Biochemist: The target is a carboxypeptidase regulatory-like domain-containing protein from Dyadobacter sp. CECT 9275, possibly just one domain of it.

Target sequence: MLKILRLTPAFVGLSCGKDFPDAPTIVTGEVIDEAGAPVSGVLFILLGTKNSGLGSVSIFKETDESGINGKFHIEKVIPNDSKTTELLPADNEFYTFGLTHNIFLKKGDQYIILGNSIPIVPDKYGMTLIYRFKVVKK

Starting nanobody, numbered sequentially along the chain: QVQLVESGGGLVQSGDSLRLSCTASGRDFSSYDIGWYRQAPGKRRELVADIETNGNTIYADSVKGRFTISRDNTKDTVYLQMNSLKPEDTAVYYCNAFNAPRRSAYWGKGTQVTVSS

This is the structural model for those sequences.
Amino acid sequence: MLKILRLTPAFVGLSCGKDFPDAPTIVTGEVIDEAGAPVSGVLFILLGTKNSGLGSVSIFKETDESGINGKFHIEKVIPNDSKTTELLPADNEFYTFGLTHNIFLKKGDQYIILGNSIPIVPDKYGMTLIYRFKVVKK
Amino acid sequence: QVQLVESGGGLVQSGDSLRLSCTASGRDFSSYDIGWYRQAPGKRRELVADIETNGNTIYADSVKGRFTISRDNTKDTVYLQMNSLKPEDTAVYYCNAFNAPRRSAYWGKGTQVTVSS
């Protein structure tokens, strides 16, 4: 039965399935304006997909809006069959990004314009992820 | 833009059924994914069910097998059939219209569902 000394690495490297953490992935942060004041009413969607035939289908959508303190908070236990997970600041009746406002994501010391969603890679599942956004009226 | 009006909420007993309707006004209803969300007092708003433009559906684990979402694009309406209701289903139910390519979302004002034991 016993082969050779490969069994110890197998506990780390042989998991072929995705056993994502049972702990929720927590996506939280804040939204400010140019003056550093909190911005309310920004809709965030945490969106997940899975494989379905030759394409993909959505399997979860979790939402929160930035509050009067500019903060938002989303929790989700990511399903093991999840292929992609992304955070999306969505347009609504208050903000149309690219038209009425621009939204920026803090990267290091700078705010970089956000043109797309933010992917969340599986290595981050089960962790608390903190994002800082700036919303600027055009 | 799209405006959404929910209807069909009310007070029912545990084990009862209700059907919620979400009717859209405005243009391009068929281009929106339509979702039902709910919020109980002291809790965060959570997805209940969603139906994509191509007919694909998502259900929260807590409602699978009990709730069914469907859409009728000729009436600009999405339905949520809620069977075997439980007290923990008590919440305000909101309709959401989401256009993924445009990254835009619109909410209805909600309808109260109360399930007594």

Structural biologist: All structures and effects on binding here are computed predictions, not measurements.

Biochemist: Does A100R, in the binder's CDR3, hurt or help binding?

Structural biologist: It is predicted to help greatly. Alanine makes no consistent contact, whereas the long arginine reaches the target's S58 and forms a hydrogen bond. The binder's I58 also gains contact with the target's F60. The added reach and polar bond probably account for the gain, and A100R enters the working design.

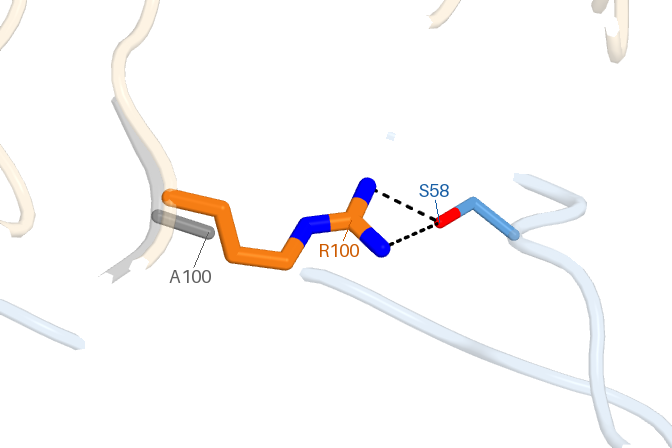
A100R beside the target's S58, with the old side chain in gray, the new one in orange and target residues in blue. These views use one predicted model apiece and draw its polar contacts as dashes; the text follows the consensus of the predictions, so the two can differ.

Biochemist: Tell me if E52R, in CDR2, compromises binding.

Structural biologist: Yes, severely, in the prediction. The glutamate hydrogen-bonds to the target's S58, but with arginine the binder cannot be placed reliably. A larger, positive side chain may be unwelcome so near the target's K61. E52 stays.

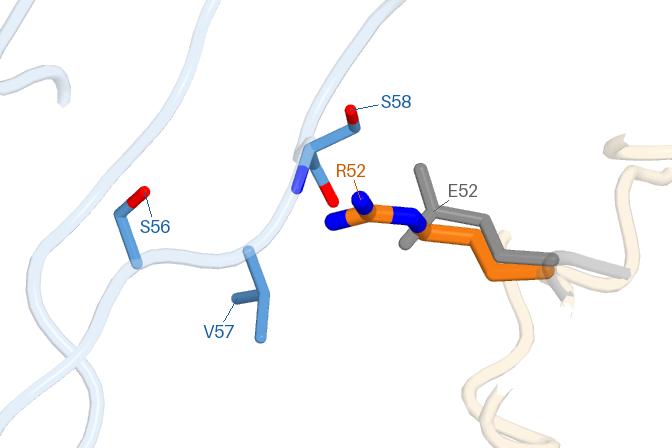
E52R with the target's S56, V57 and S58.

Biochemist: Should I58M, also in CDR2, go into the affinity-maturation round?

Structural biologist: No, it is expected to undermine binding. The binder's isoleucine lies against the target's strand at S58, I59 and F60. Methionine touches the same residues, so the contacts alone don't explain the loss. Its flexible chain may fit less snugly.

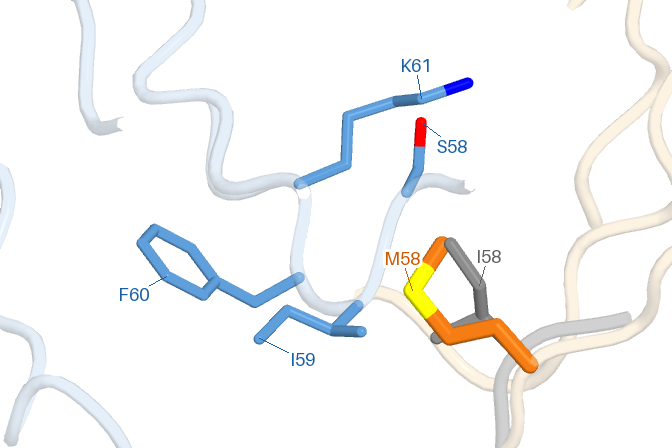
I58M with the target's S58, I59, F60 and K61.

Biochemist: Is I58A helpful or harmful?

Structural biologist: Very harmful, by the prediction. With alanine, no trustworthy arrangement of the complex emerges. A lone methyl group presumably cannot cover the stretch of target from S58 to F60 that isoleucine does.

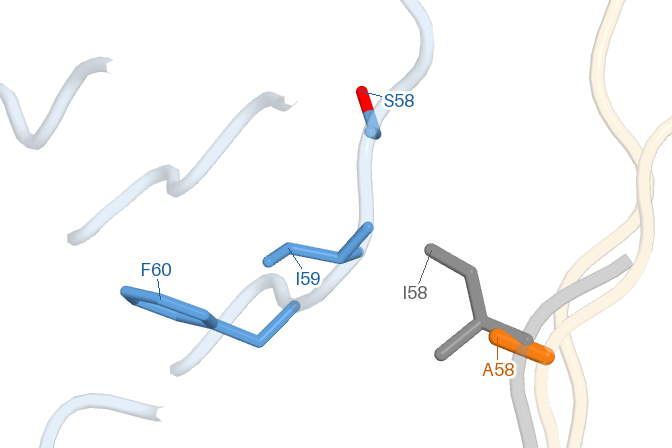
I58A with the target's S58, I59 and F60.

Biochemist: Does I58V compromise binding?

Structural biologist: Yes, predicted binding falls sharply. Valine keeps isoleucine's branching but is a carbon shorter, and it touches only the target's I59, giving up S58 and F60. Reach appears to matter here, so isoleucine remains.

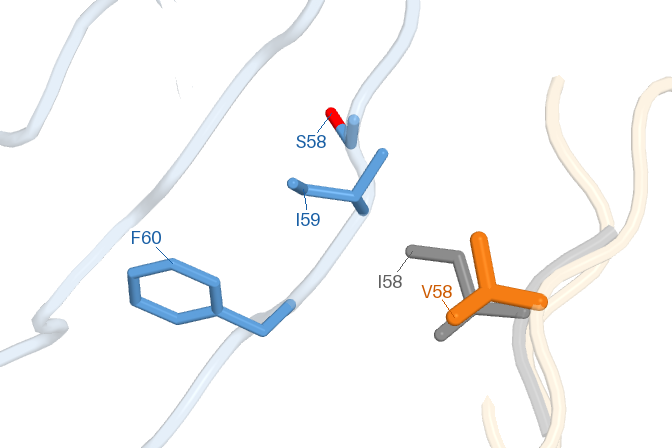
I58V with the target's S58, I59 and F60.

Biochemist: Would you take F98S, in CDR3, into maturation?

Structural biologist: No, it is modelled as a large setback. The phenylalanine ring rests on the target's I45, while serine only grazes the target's K61. The binder's R103 also loses contact with the target's N116, and its W107 loses a hydrogen bond to the target's E65. A small polar group probably leaves a hydrophobic patch poorly covered.

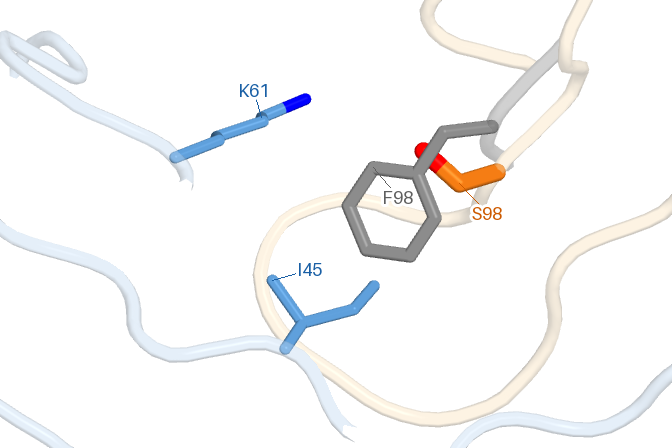
F98S with the target's I45 and K61.

Biochemist: Which way does S104M, in CDR3, move binding?

Structural biologist: Steeply down, in the prediction. Serine and methionine both touch the target's D91, so the extra bulk finds no new partner. Meanwhile, the binder's R103 and Y106 lose contact with the target's N116 and N92, respectively. I infer that the longer side chain disturbs the surrounding loop.

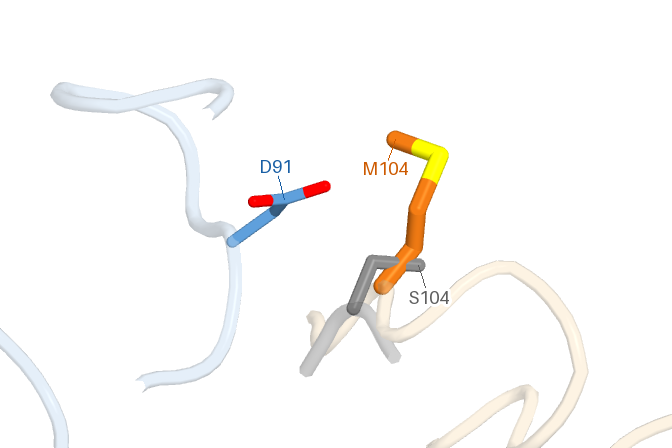
S104M beside the target's D91.

Biochemist: Tell me whether D50T, in CDR2, compromises binding.

Structural biologist: Yes, it is predicted to do so badly. The aspartate forms a salt bridge with the target's K61, and the neutral threonine hardly reaches that lysine. Losing the charge pair is the likely cost, and D50 is retained.

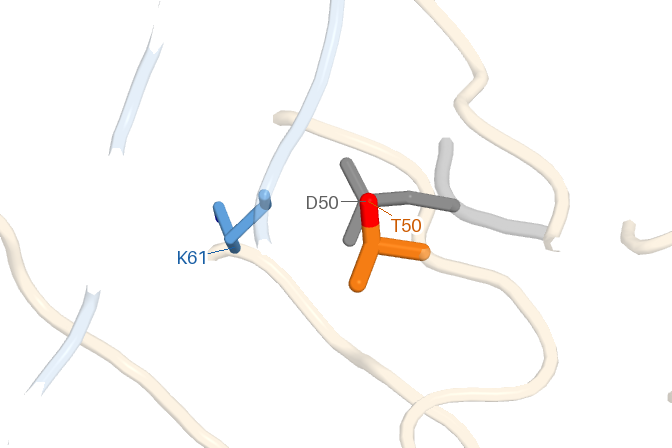
D50T beside the target's K61.

Biochemist: Does I58L belong in the maturation round?

Structural biologist: No, computed binding is weaker. Leucine holds on to the target's I59 and F60 but loses S58. Leucine and methionine cost less than the smaller valine and alanine, which suggests that this site needs hydrophobic bulk first and isoleucine's particular shape second.

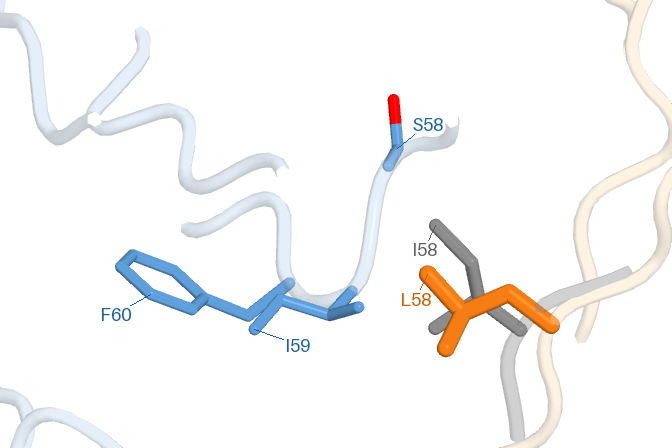
I58L with the target's S58, I59 and F60.

Biochemist: Does N56D, in CDR2, help or hurt?

Structural biologist: It hurts predicted binding a great deal. Asparagine sits against the target's V57 and hydrogen-bonds to the backbone of the target's S58. Aspartate loses that bond and only brushes V57, perhaps because it lacks the amide's hydrogen donor. The binder's E52 gains a salt bridge with the target's K61, but its I58 slips off the target's F60. We keep N56.

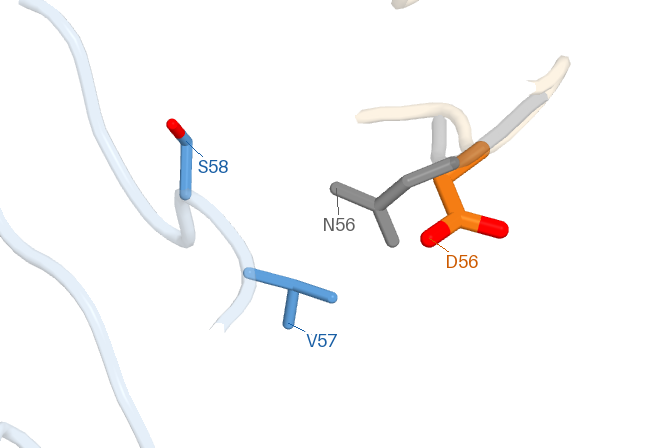
N56D with the target's V57 and S58.

Biochemist: Is binding compromised by D50W?

Structural biologist: Yes, it is expected to weaken. Tryptophan trades the salt bridge for a nonpolar contact with the target's K61. The binder's F98 now touches that lysine and its Y37 hydrogen-bonds to the lysine's backbone, although its Y106 leaves the target's N92. The new contacts may explain why this costs less than threonine, but aspartate is still preferred.

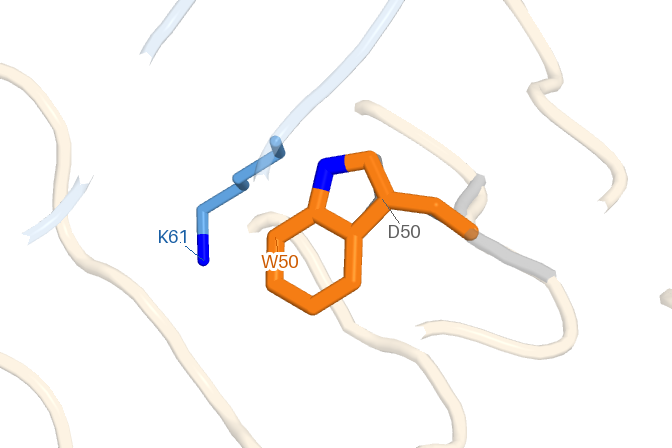
D50W beside the target's K61.

Biochemist: Should A105W, in CDR3, go forward to maturation?

Structural biologist: Yes, it is predicted to boost binding. Alanine offers only a backbone-to-backbone hydrogen bond with the target's D91. Tryptophan preserves that and spreads over the target's L43, I45 and T63, apparently filling unused, largely hydrophobic space. The binder's W107 also gains contact with L43. At the target's K61, the binder's Y37 picks up a backbone hydrogen bond and its E52 a salt bridge. A105W joins A100R in the working design.

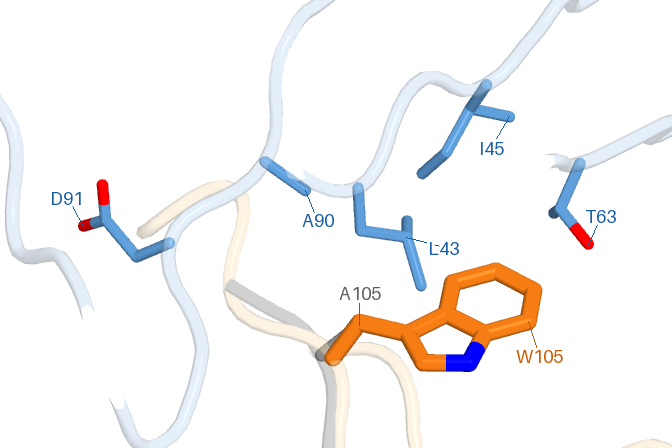
A105W with the target's L43, I45, T63, A90 and D91.

Biochemist: On that background, does D50N hurt or help?

Structural biologist: It hurts badly in the prediction. Aspartate both lies against the target's K61 and pairs with its charge, whereas asparagine yields no dependable model of the complex. The two are nearly the same shape, which points to the negative charge as what counts, in line with the threonine and tryptophan results.

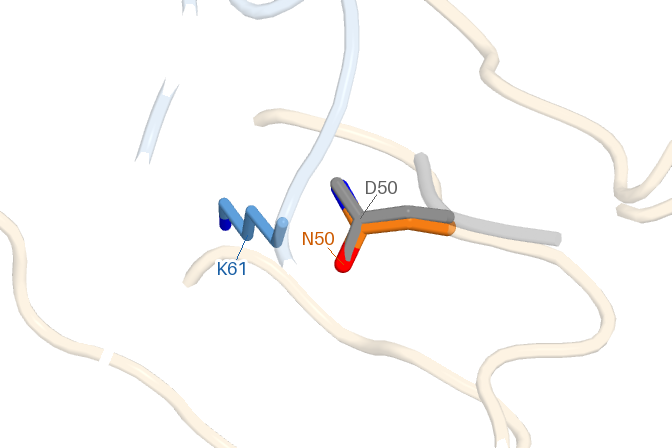
D50N beside the target's K61.

Biochemist: Tell me if S104A compromises binding.

Structural biologist: No, predicted binding is about the same. In the working design, serine makes only a glancing contact with the target's D91, as does alanine, so the hydroxyl seems dispensable. A salt bridge between the binder's R44 and the target's D64 disappears without evident cost. With nothing gained, serine stays.

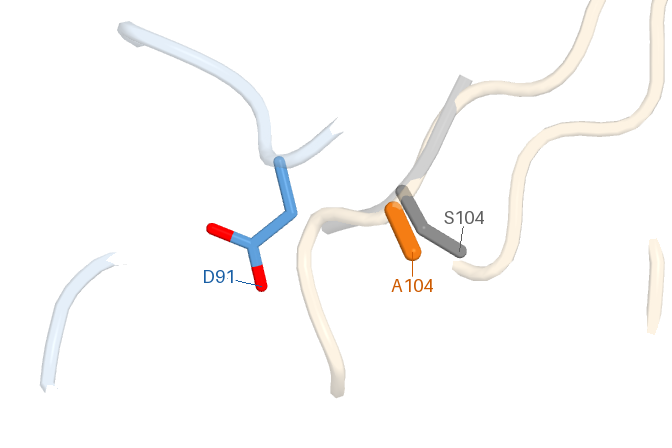
S104A beside the target's D91.

Biochemist: Is E52Y one for the maturation round?

Structural biologist: No, it is expected to undermine binding severely. Glutamate hydrogen-bonds to the target's S58 and forms a salt bridge with K61. Tyrosine instead touches the target's S58, I59 and K61, bonding to the lysine's backbone, and the binder shifts. New contacts appear, including a salt bridge from the binder's R45 to the target's E93, but its Y37 loses the target's K61 and T63, and its N56 loses V57. Like arginine, tyrosine adds bulk and removes the negative charge; either could be responsible.

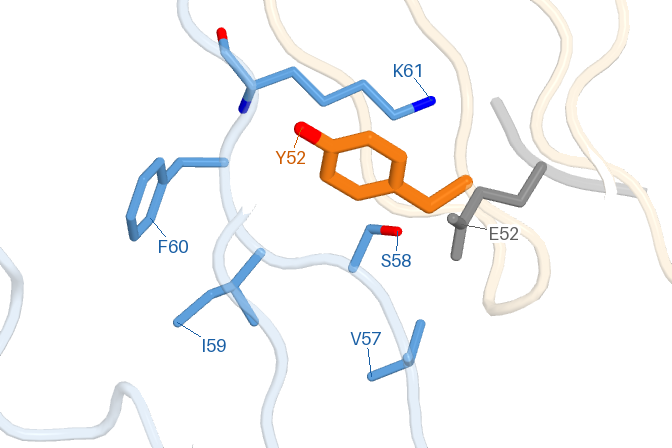
E52Y with the target's strand from V57 to K61.

Biochemist: What does W105L do to binding?

Structural biologist: It lowers predicted binding greatly. Leucine retains the target's L43 and I45 and the backbone bond to D91, but falls short of T63. The binder's W107 loses the target's L43, while its D50 and E52 lose, respectively, close packing and a salt bridge with the target's K61. Hydrophobicity alone seems insufficient, and the broad tryptophan ring may steady the wider interface. W105 remains.

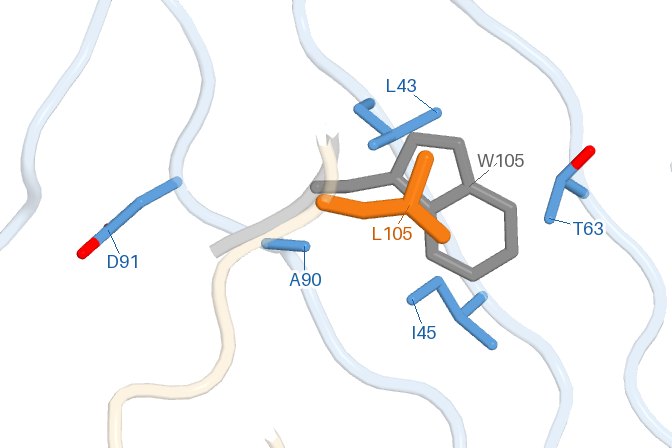
W105L with the target's L43, I45, T63, A90 and D91.

Biochemist: Does R103V, in CDR3, compromise binding?

Structural biologist: It doesn't; it is predicted to strengthen it. Arginine touches the target's L88 and N116 and hydrogen-bonds to the latter. Valine gives up N116, keeps L88 and adds the target's A90, and the backbone bond to D91 survives. A compact hydrophobic group seems to suit this spot better than a long, charged one. R103V goes into the working design.

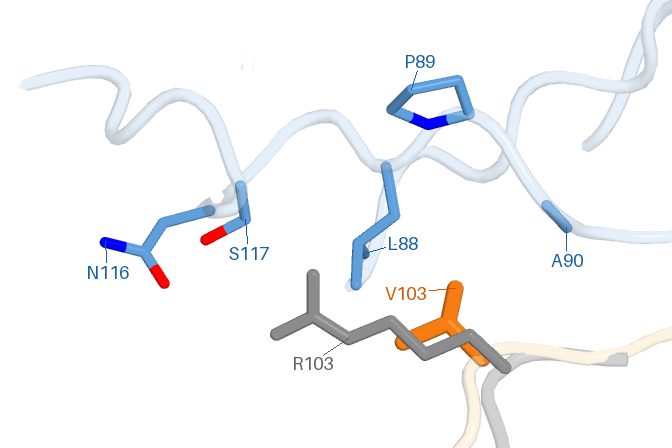
R103V with the target's L88, P89, A90, N116 and S117.

Biochemist: Should S104R go into the maturation round?

Structural biologist: No, modelled binding is much weaker. Serine simply rests against the target's D91. Arginine forms a salt bridge with it, touches the target's T96 and hydrogen-bonds to the backbone of F97, but the binder moves. Despite some fresh contacts elsewhere, its D33 and E52 lose their salt bridges with the target's K61, and its Y37 loses the bond to that backbone. As with methionine, a long side chain here appears to cost more elsewhere than it offers locally.

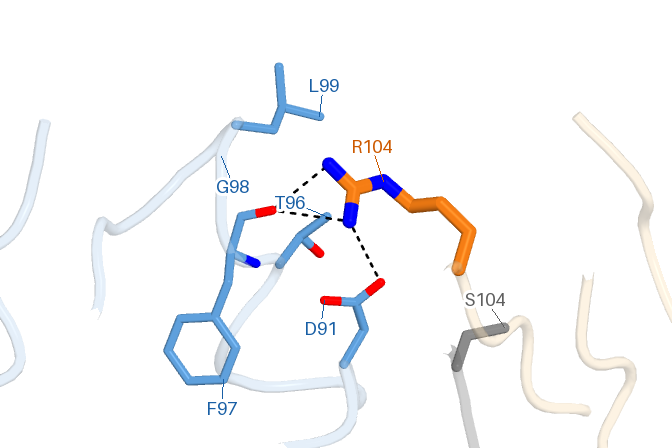
S104R with the target's D91, T96, F97, G98 and L99.

Biochemist: Which design is best overall?

Structural biologist: The one carrying A100R, R103V and A105W. Its interface is modelled with confidence, and its predicted binding is far better than that of the starting nanobody.

Final sequence: QVQLVESGGGLVQSGDSLRLSCTASGRDFSSYDIGWYRQAPGKRRELVADIETNGNTIYADSVKGRFTISRDNTKDTVYLQMNSLKPEDTAVYYCNAFNRPRVSWYWGKGTQVTVSS

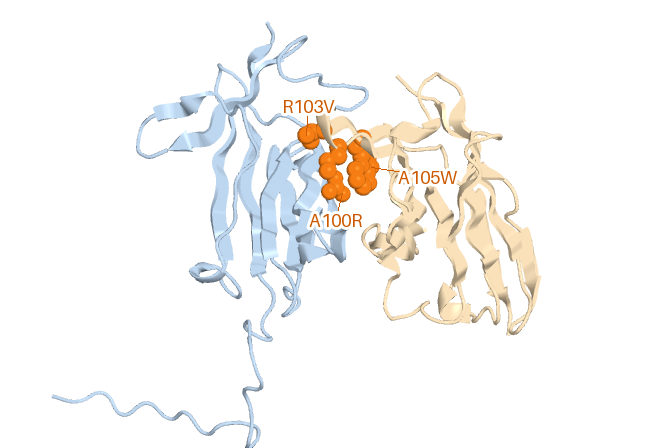
The whole final complex, with the target in pale blue, the binder in pale orange and the side chains that differ from the start as orange spheres.

Biochemist: So what does this target want from a binder?

Structural biologist: The predictions favor acidic side chains around the target's K61, supplied by the binder's D33, D50 and E52, with Y37 bonding to the lysine's backbone. Along the target's V57 to F60, they favor an amide at binder position 56 and isoleucine at 58. Arginine at 100 is favored too, reaching the target's S58 despite lying near the like-charged K61.

In CDR3, they favor aromatic side chains at 98 and 105 over the target's I45, with the tryptophan extending to L43 and T63. They also favor a compact hydrophobe at 103 against the target's L88 and A90, and a small residue at 104, with the backbone on either side bonded to the target's D91.

The changes to avoid, on these predictions, are removing the negative charge at binder positions 50 or 52, introducing one at 56, shrinking 58, 98 or 105, and lengthening 104. A new local contact appears to be a poor bargain when it pulls the binder's acidic residues away from the target's K61.